Designing an antibody Fv against an RsbRD N-terminal domain-containing protein

A tyrosine ringed by antibody side chains is the landmark of this helical site. It belongs to our target, the RsbT co-antagonist protein RsbRD N-terminal domain-containing protein from a Deltaproteobacteria bacterium. All structures and outcomes here are computed, not measured, and real binding may differ.

Target sequence: MEDLVINELTAIKTMVIRWKEAYLRDAPLDGGGEFLVEEFREEVTSYVVPYVRRLFENKYLNEAEVSDFLGSCYLQVEELQNALEELEHSWLRIVDKG

Starting Fv: VH: EVQLEQSGAELMKPGASVKISCKATGYDLAIRMMEWIKQRPGHSLEWIGEILAGLGNTYYNEKVKGKVTFTADASSNTAYMQLSSLTSEDSAVYYCARRFQGLDYWGQGTTLTVSS VL: DIELTQSPATLSVTPGDSVSLSCRASQSVSSFLHWYQQKSHESPRLLIKYTKTLESGIPSRFSGSGSGTDFTLSINSVETEDFGVYFCQQKLDGILTFGGGTKLDIK

Modelled complex:
């Protein structure tokens, strides 16, 4: 894998992580944030996947490298889902007290 | 503080080209979608298209195919929209807007008047 | 393309009235519907994201409801600064669309 390709994938991964962090920062405190997970997933699928597939089609990446990289991006979507579930659980404890 | 500052008003002749700028401060424009919107007087908002500068992705409304080109300059954190082959139908206010969970920040608008 | 139909086109009210503005989508947009306010000679501003979540700094007299195809923006006790045009917006399948707008005028 060429250094320019590694730099591009690192920049893309950094961007995806910053997307996740922004979704989490703006999540509703009262729960009901699951639509944010679906929107984040759709943005990865719509904007990241086609770019990485072009790298594969142009022989900059092989199938395993594509699978590993996209898997790591979608792991960020799973991390958002887990974090939102934690946030909702904490909110329910607060509301139950009242 | 996030801010989008657009270039000033333009008066152009039919057939010319114009380039409208949108300078972002307070965030890295490379990591967020930039939307471009047209509004003719008394009309609704019309989506022109978008750019994700970090990936170089551009998406255009089918209705503006061949009319519009988006670019960006990372060093100045500035997005651009070029309109070509201007006609009176291109007279409008043009907005840039950042998209993250809706269009959360808007430029002040650039008025384009195309007059013979 | 998904069409967003806003009604009424114009709504004339007196400050202190409560109002509801309608946005109907030609097909389901789930909860991915946002509302904007545009005052005369100003840029639009985001009021409500994801159907019902108020954007930071937006007064609590604004609220949103609905799902799927039918959405409502409500203003409880309209104030003089609320007059202007209100737009709904969605983005599905890579296509971003706005409603035609509802103008909120002083009676």

Numbering runs sequentially along each chain, not by an antibody scheme, and binder residues are marked VH or VL. The landmark, target Y47, initially lies against VH M33 and VH Y59 and hydrogen bonds with VH E50, VH R99 and VL K91. Elsewhere, VH covers a hydrophobic patch around target I12, M15 and W19, while VL meets target F35, L36 and E39. Each round mutates the baseline, meaning the best design so far.

1. VH L55P + VH F100W replaces a leucine resting on target I12, M15 and Y47 and a phenylalanine on target A22 and Y23. The variant seems, in prediction, to bind less strongly than the baseline, and is dropped. No reliable bound arrangement emerges, so contacts cannot explain the loss or assign it to either mutation.

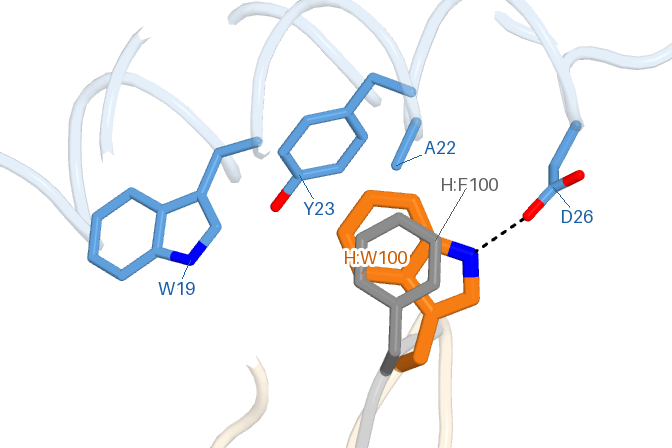
VH F100W, with the old side chain gray, the new one orange, and target W19, A22, Y23 and D26 blue. Dashes in these pictures mark polar contacts in a single prediction; the discussion ignores those that don't recur across predictions.

2. VH T58I + VL F32L changes a threonine with no lasting target contact and a phenylalanine touching target F35 and E39. Predicted affinity goes up, and both mutations enter the baseline. VH I58 still makes no lasting contact, VL L32 keeps only target F35, and VH N57 now leans on target Y47. These shifts do not clearly explain the gain, and neither mutation can be credited alone.

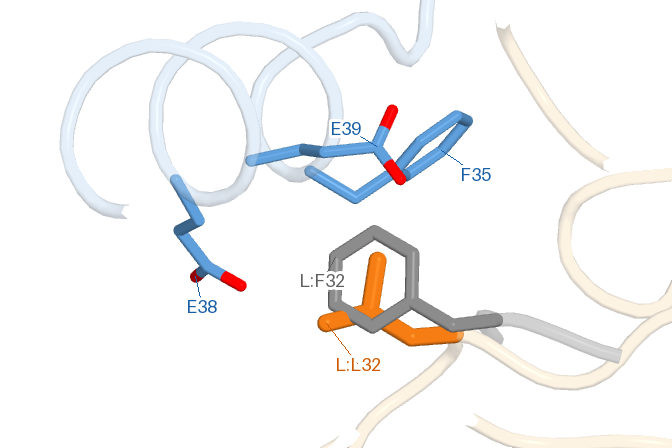
VL F32L beside target F35, E38 and E39.

3. VH L55I + VH F100Y alters the leucine, now on target I12, M15, Y47 and V48, and the ring on target A22 and Y23. Modelled recognition of the target is poorer, so the baseline stands. VH I55 trades target Y47 and V48 for Y51. VH Y100 leaves target Y23 but hydrogen bonds to target D26 and the A22 backbone. Extra hydrogen bonds, here and elsewhere, apparently fail to offset the altered packing.

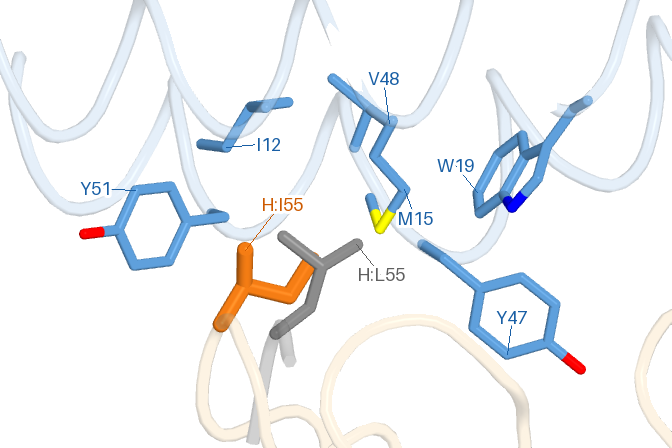
VH L55I among target I12, M15, W19, Y47, V48 and Y51.

4. VH L55I now comes alone, at the same leucine on target I12, M15, Y47 and V48. Think of it as a predicted downgrade to binding, which is not kept. The isoleucine only grazes target I12, Y47 and Y51, and VH L52 replaces VH I31 against target M15. Branching closer to the backbone probably fits this surface less well, despite similar hydrophobicity.

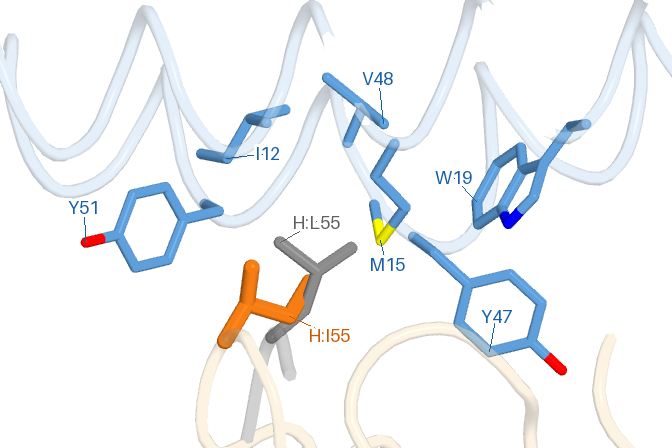
VH L55I with target I12, M15, Y47, V48 and Y51.

5. VL Y50V replaces a tyrosine that lies across target F35, L36 and E39 and hydrogen bonds to that glutamate. The variant is expected to bind far less strongly than the baseline and is discarded. Its placement on the target is uncertain, but a short valine plausibly cannot cover what the ring does.

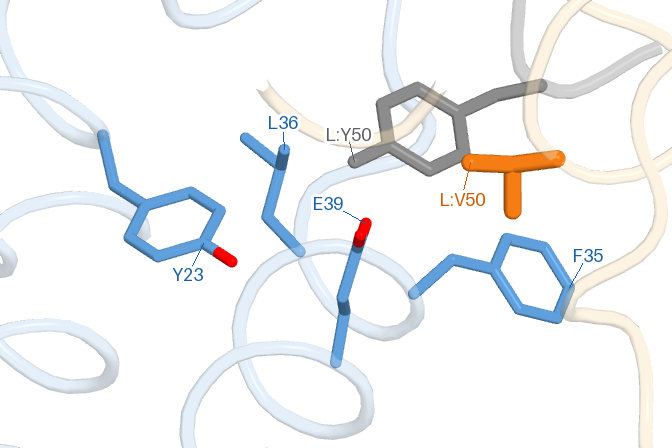
VL Y50V near target Y23, F35, L36 and E39.

6. VH M33P + VH N57F changes a methionine and an asparagine that both touch target Y47. Computed affinity rises sharply, and the pair is carried forward. Both new residues still meet that tyrosine, although VL K91 loses its hydrogen bond to it. VH R32 gains a salt bridge to target E43, and VH L55 reaches target Y51. Nonpolar rings may enclose the tyrosine better, but their separate contributions are unknown.

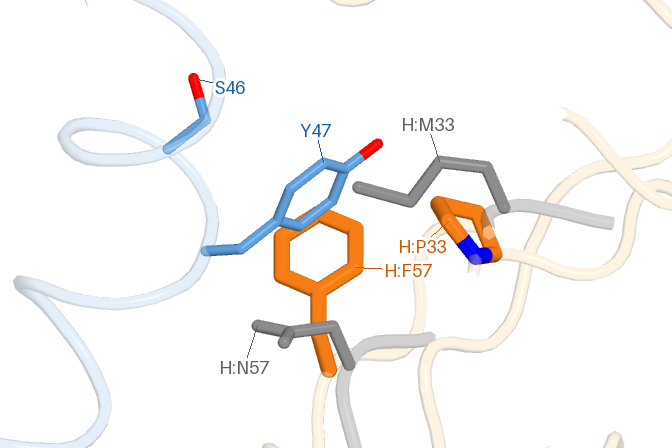
VH M33P + VH N57F beside target S46 and Y47.

7. VH E50F replaces a glutamate that both rests against target Y47 and hydrogen bonds to it. Predicted recognition is far poorer, and the glutamate stays. VH F50 touches the tyrosine without the hydrogen bond, while VH L52 loses target W19 and VH L55 loses target V48 and Y51. The bulky ring probably removes a polar partner and disturbs the neighboring fit.

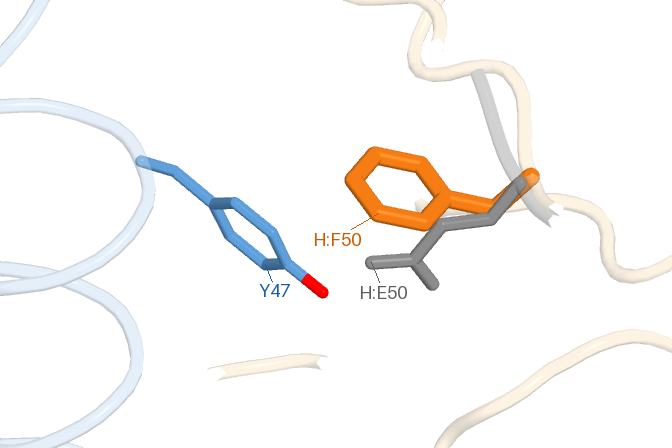
VH E50F next to target Y47.

8. VH G54L adds a side chain at a CDR-H2 glycine with no persistent target contact. Think of it as an upgrade to modelled binding, and part of the baseline from here. VH L54 settles against target A11 and M15, likely helping by burying more of the hydrophobic patch.

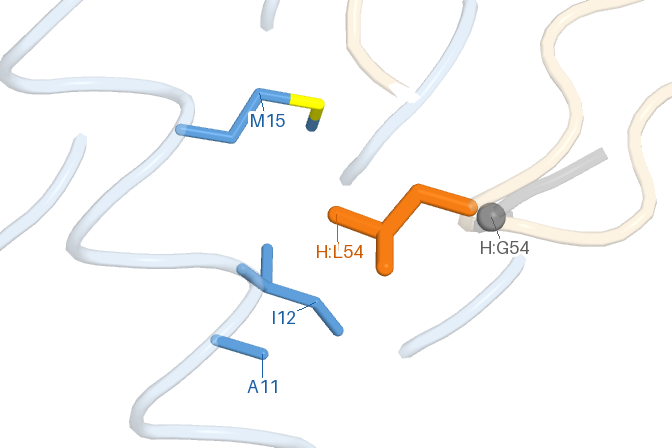
VH G54L with target A11, I12 and M15.

9. VL L33F changes a CDR-L1 leucine that has no regular contact with the target. The variant seems to bind more strongly in the prediction and becomes the baseline. The phenylalanine makes no regular contact either, so its effect is presumably indirect. VH D28 gains a salt bridge to target R18, and VL L32 reaches target E38. Meanwhile VH L55 loses target V48, and VH R99 its salt bridge to target E43.

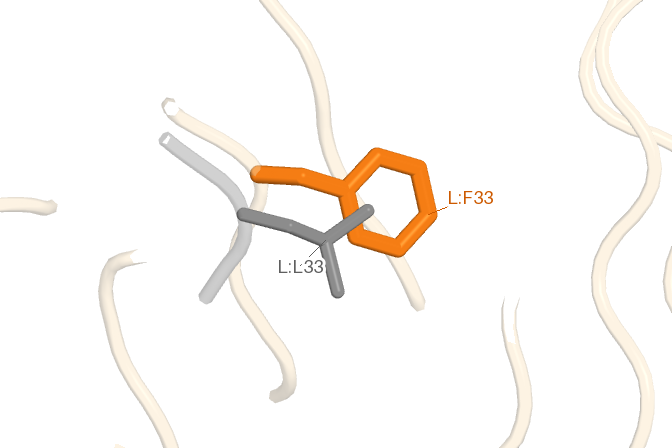
VL L33F, with no target residue near enough to be drawn.

10. VH L55P replaces the leucine, which at this stage touches target I12, M15, Y47 and Y51. Predicted affinity goes down, so leucine remains. Proline keeps target I12 and Y51 but loses M15 and Y47. As with isoleucine, inadequate reach is a likely cause, and a new contact between VH L54 and target I12 does not appear to compensate.

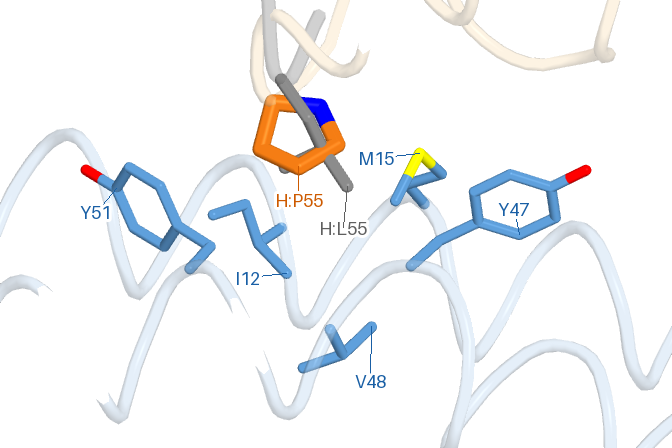
VH L55P among target I12, M15, Y47, V48 and Y51.

11. VL S30A removes the hydroxyl of a serine that just brushes target E38. Computed recognition is about the same, and the baseline is unchanged. The alanine has no stable contact, VL L32 slips off target F35 and E38, and VH R99 forms a salt bridge with target E39. This edge of the interface appears forgiving.

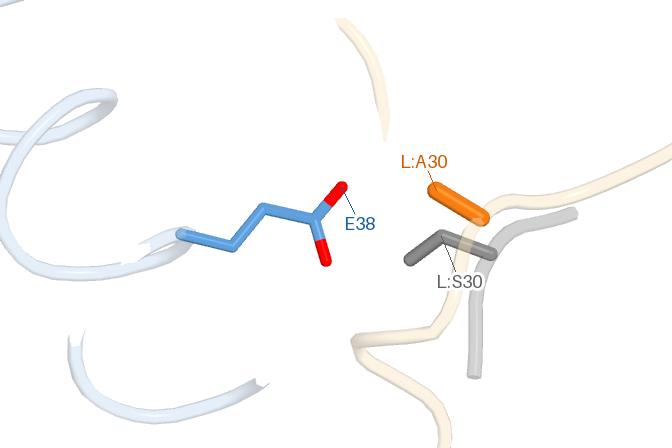
VL S30A near target E38.

12. VL S31D puts a negative charge in place of a serine lying against target F35. Think of it as neutral for predicted binding, so it is not adopted. Aspartate keeps the same contact, suggesting that either small polar side chain serves here.

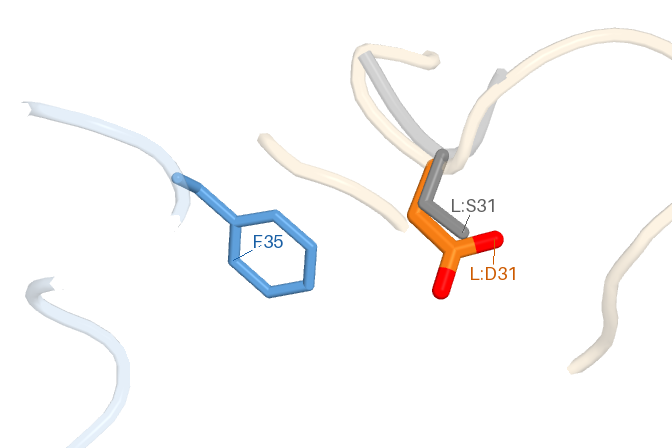
VL S31D beside target F35.

13. VH F57Y + VL L32T alters the ring on target Y47 and the leucine on target F35, E38 and E39. The variant is expected to bind about as strongly as the baseline, which stays. VH Y57 retains its partner, VL T32 only skims target E39, and VH R99 gains a salt bridge to that glutamate. Both positions may be tolerant, though opposing effects could also cancel.

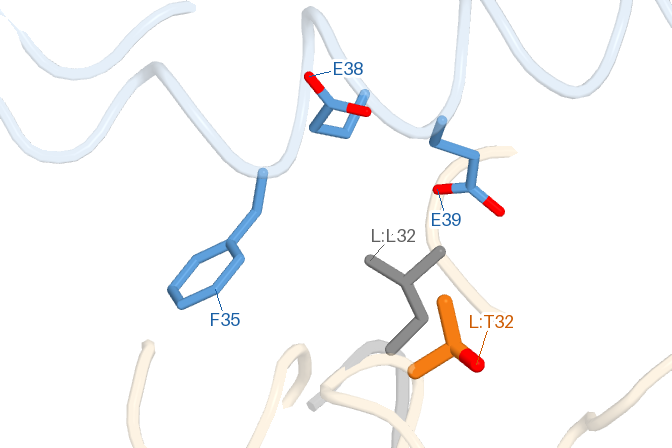
VL L32T with target F35, E38 and E39.

14. VH D28Y replaces the aspartate that forms a salt bridge with target R18. Modelled affinity is flat, and the mutation is left behind. The tyrosine lies against the arginine, and VL K91 regains its hydrogen bond to target Y47. Packing can apparently stand in for this charge pair.

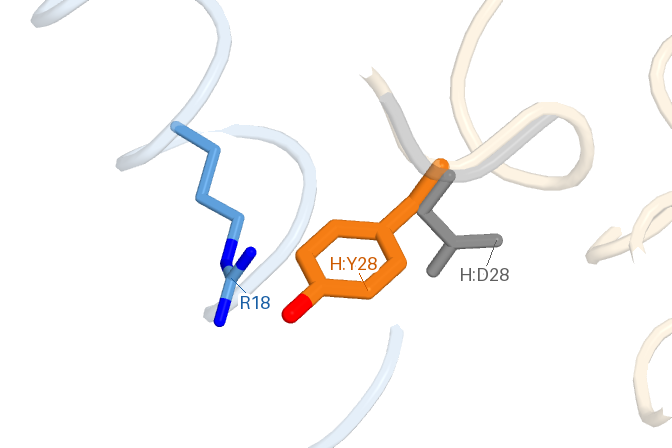
VH D28Y next to target R18.

15. VL Y50F removes the hydroxyl from the tyrosine that covers target F35, L36 and E39 and hydrogen bonds to the last. Predicted recognition is intact but no better, so the baseline holds. Phenylalanine preserves the packing, and VH Q101 gains a backbone hydrogen bond with target E39. Set beside the valine in round 5, this suggests that the ring matters more than its hydroxyl.

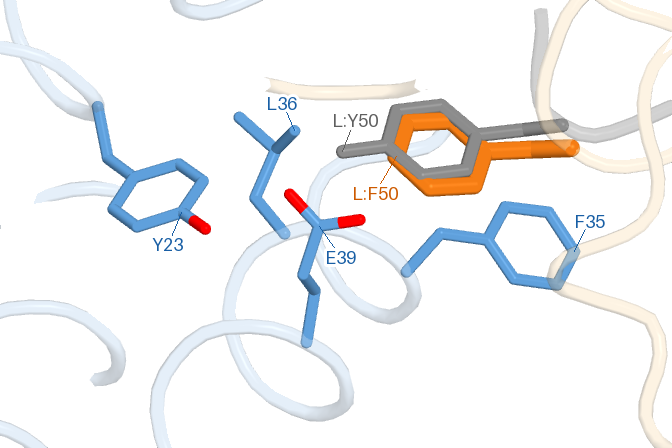
VL Y50F near target Y23, F35, L36 and E39.

16. VH D28S + VH E50R changes the aspartate paired with target R18 and the glutamate that touches and hydrogen bonds to target Y47. Think of the pair as a computed downgrade to binding, which is not retained. VH S28 loses the arginine and VL L32 loses target E38, yet VH R50 keeps both kinds of contact with the tyrosine. Arginine's size or charge may suit this spot poorly, especially with VH R99 and VL K91 nearby, but the serine could also be responsible.

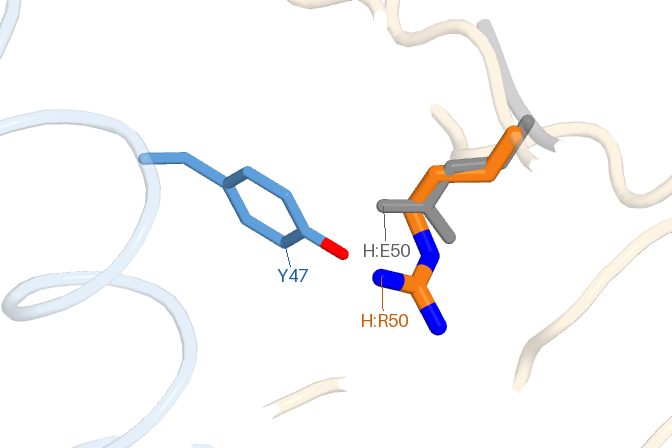
VH E50R beside target Y47.

The best design overall is the baseline from round 9, carrying VH M33P + G54L + N57F + T58I and VL F32L + L33F. It is predicted to bind far better than the starting Fv, and its interface is modelled with confidence.

Final Fv: VH: EVQLEQSGAELMKPGASVKISCKATGYDLAIRPMEWIKQRPGHSLEWIGEILALLGFIYYNEKVKGKVTFTADASSNTAYMQLSSLTSEDSAVYYCARRFQGLDYWGQGTTLTVSS VL: DIELTQSPATLSVTPGDSVSLSCRASQSVSSLFHWYQQKSHESPRLLIKYTKTLESGIPSRFSGSGSGTDFTLSINSVETEDFGVYFCQQKLDGILTFGGGTKLDIK

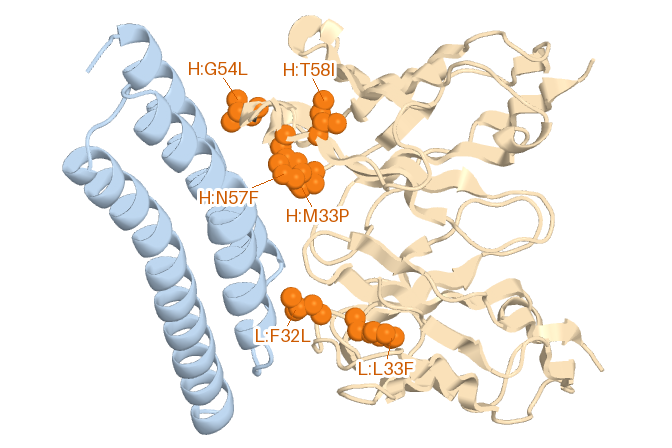
The whole final complex, with the target pale blue, the binder pale orange and side chains that differ from the start as orange spheres.

What does this target want from a binder? The predictions favor surrounding target Y47 with nonpolar surface while keeping its polar partners. VH P33 and an aromatic residue at VH 57, introduced together, supply the packing, and VH E50 and VH R99 supply hydrogen bonds. Over the hydrophobic patch of target A11, I12 and M15, they favor leucines at VH 54 and VH 55. Against target F35, L36 and E39, they favor a ring at VL 50, either tyrosine or phenylalanine. Phenylalanine at VL 33 seems to help from behind the interface.

The predictions disfavor isoleucine or proline at VH 55, valine at VL 50, and phenylalanine, perhaps also arginine, at VH 50. They leave more freedom at VL 30 and VL 31, and accept aspartate or tyrosine at VH 28. On the whole, they reward a close fit around the central tyrosine and the hydrophobic patch more than extra polar contacts at the rim.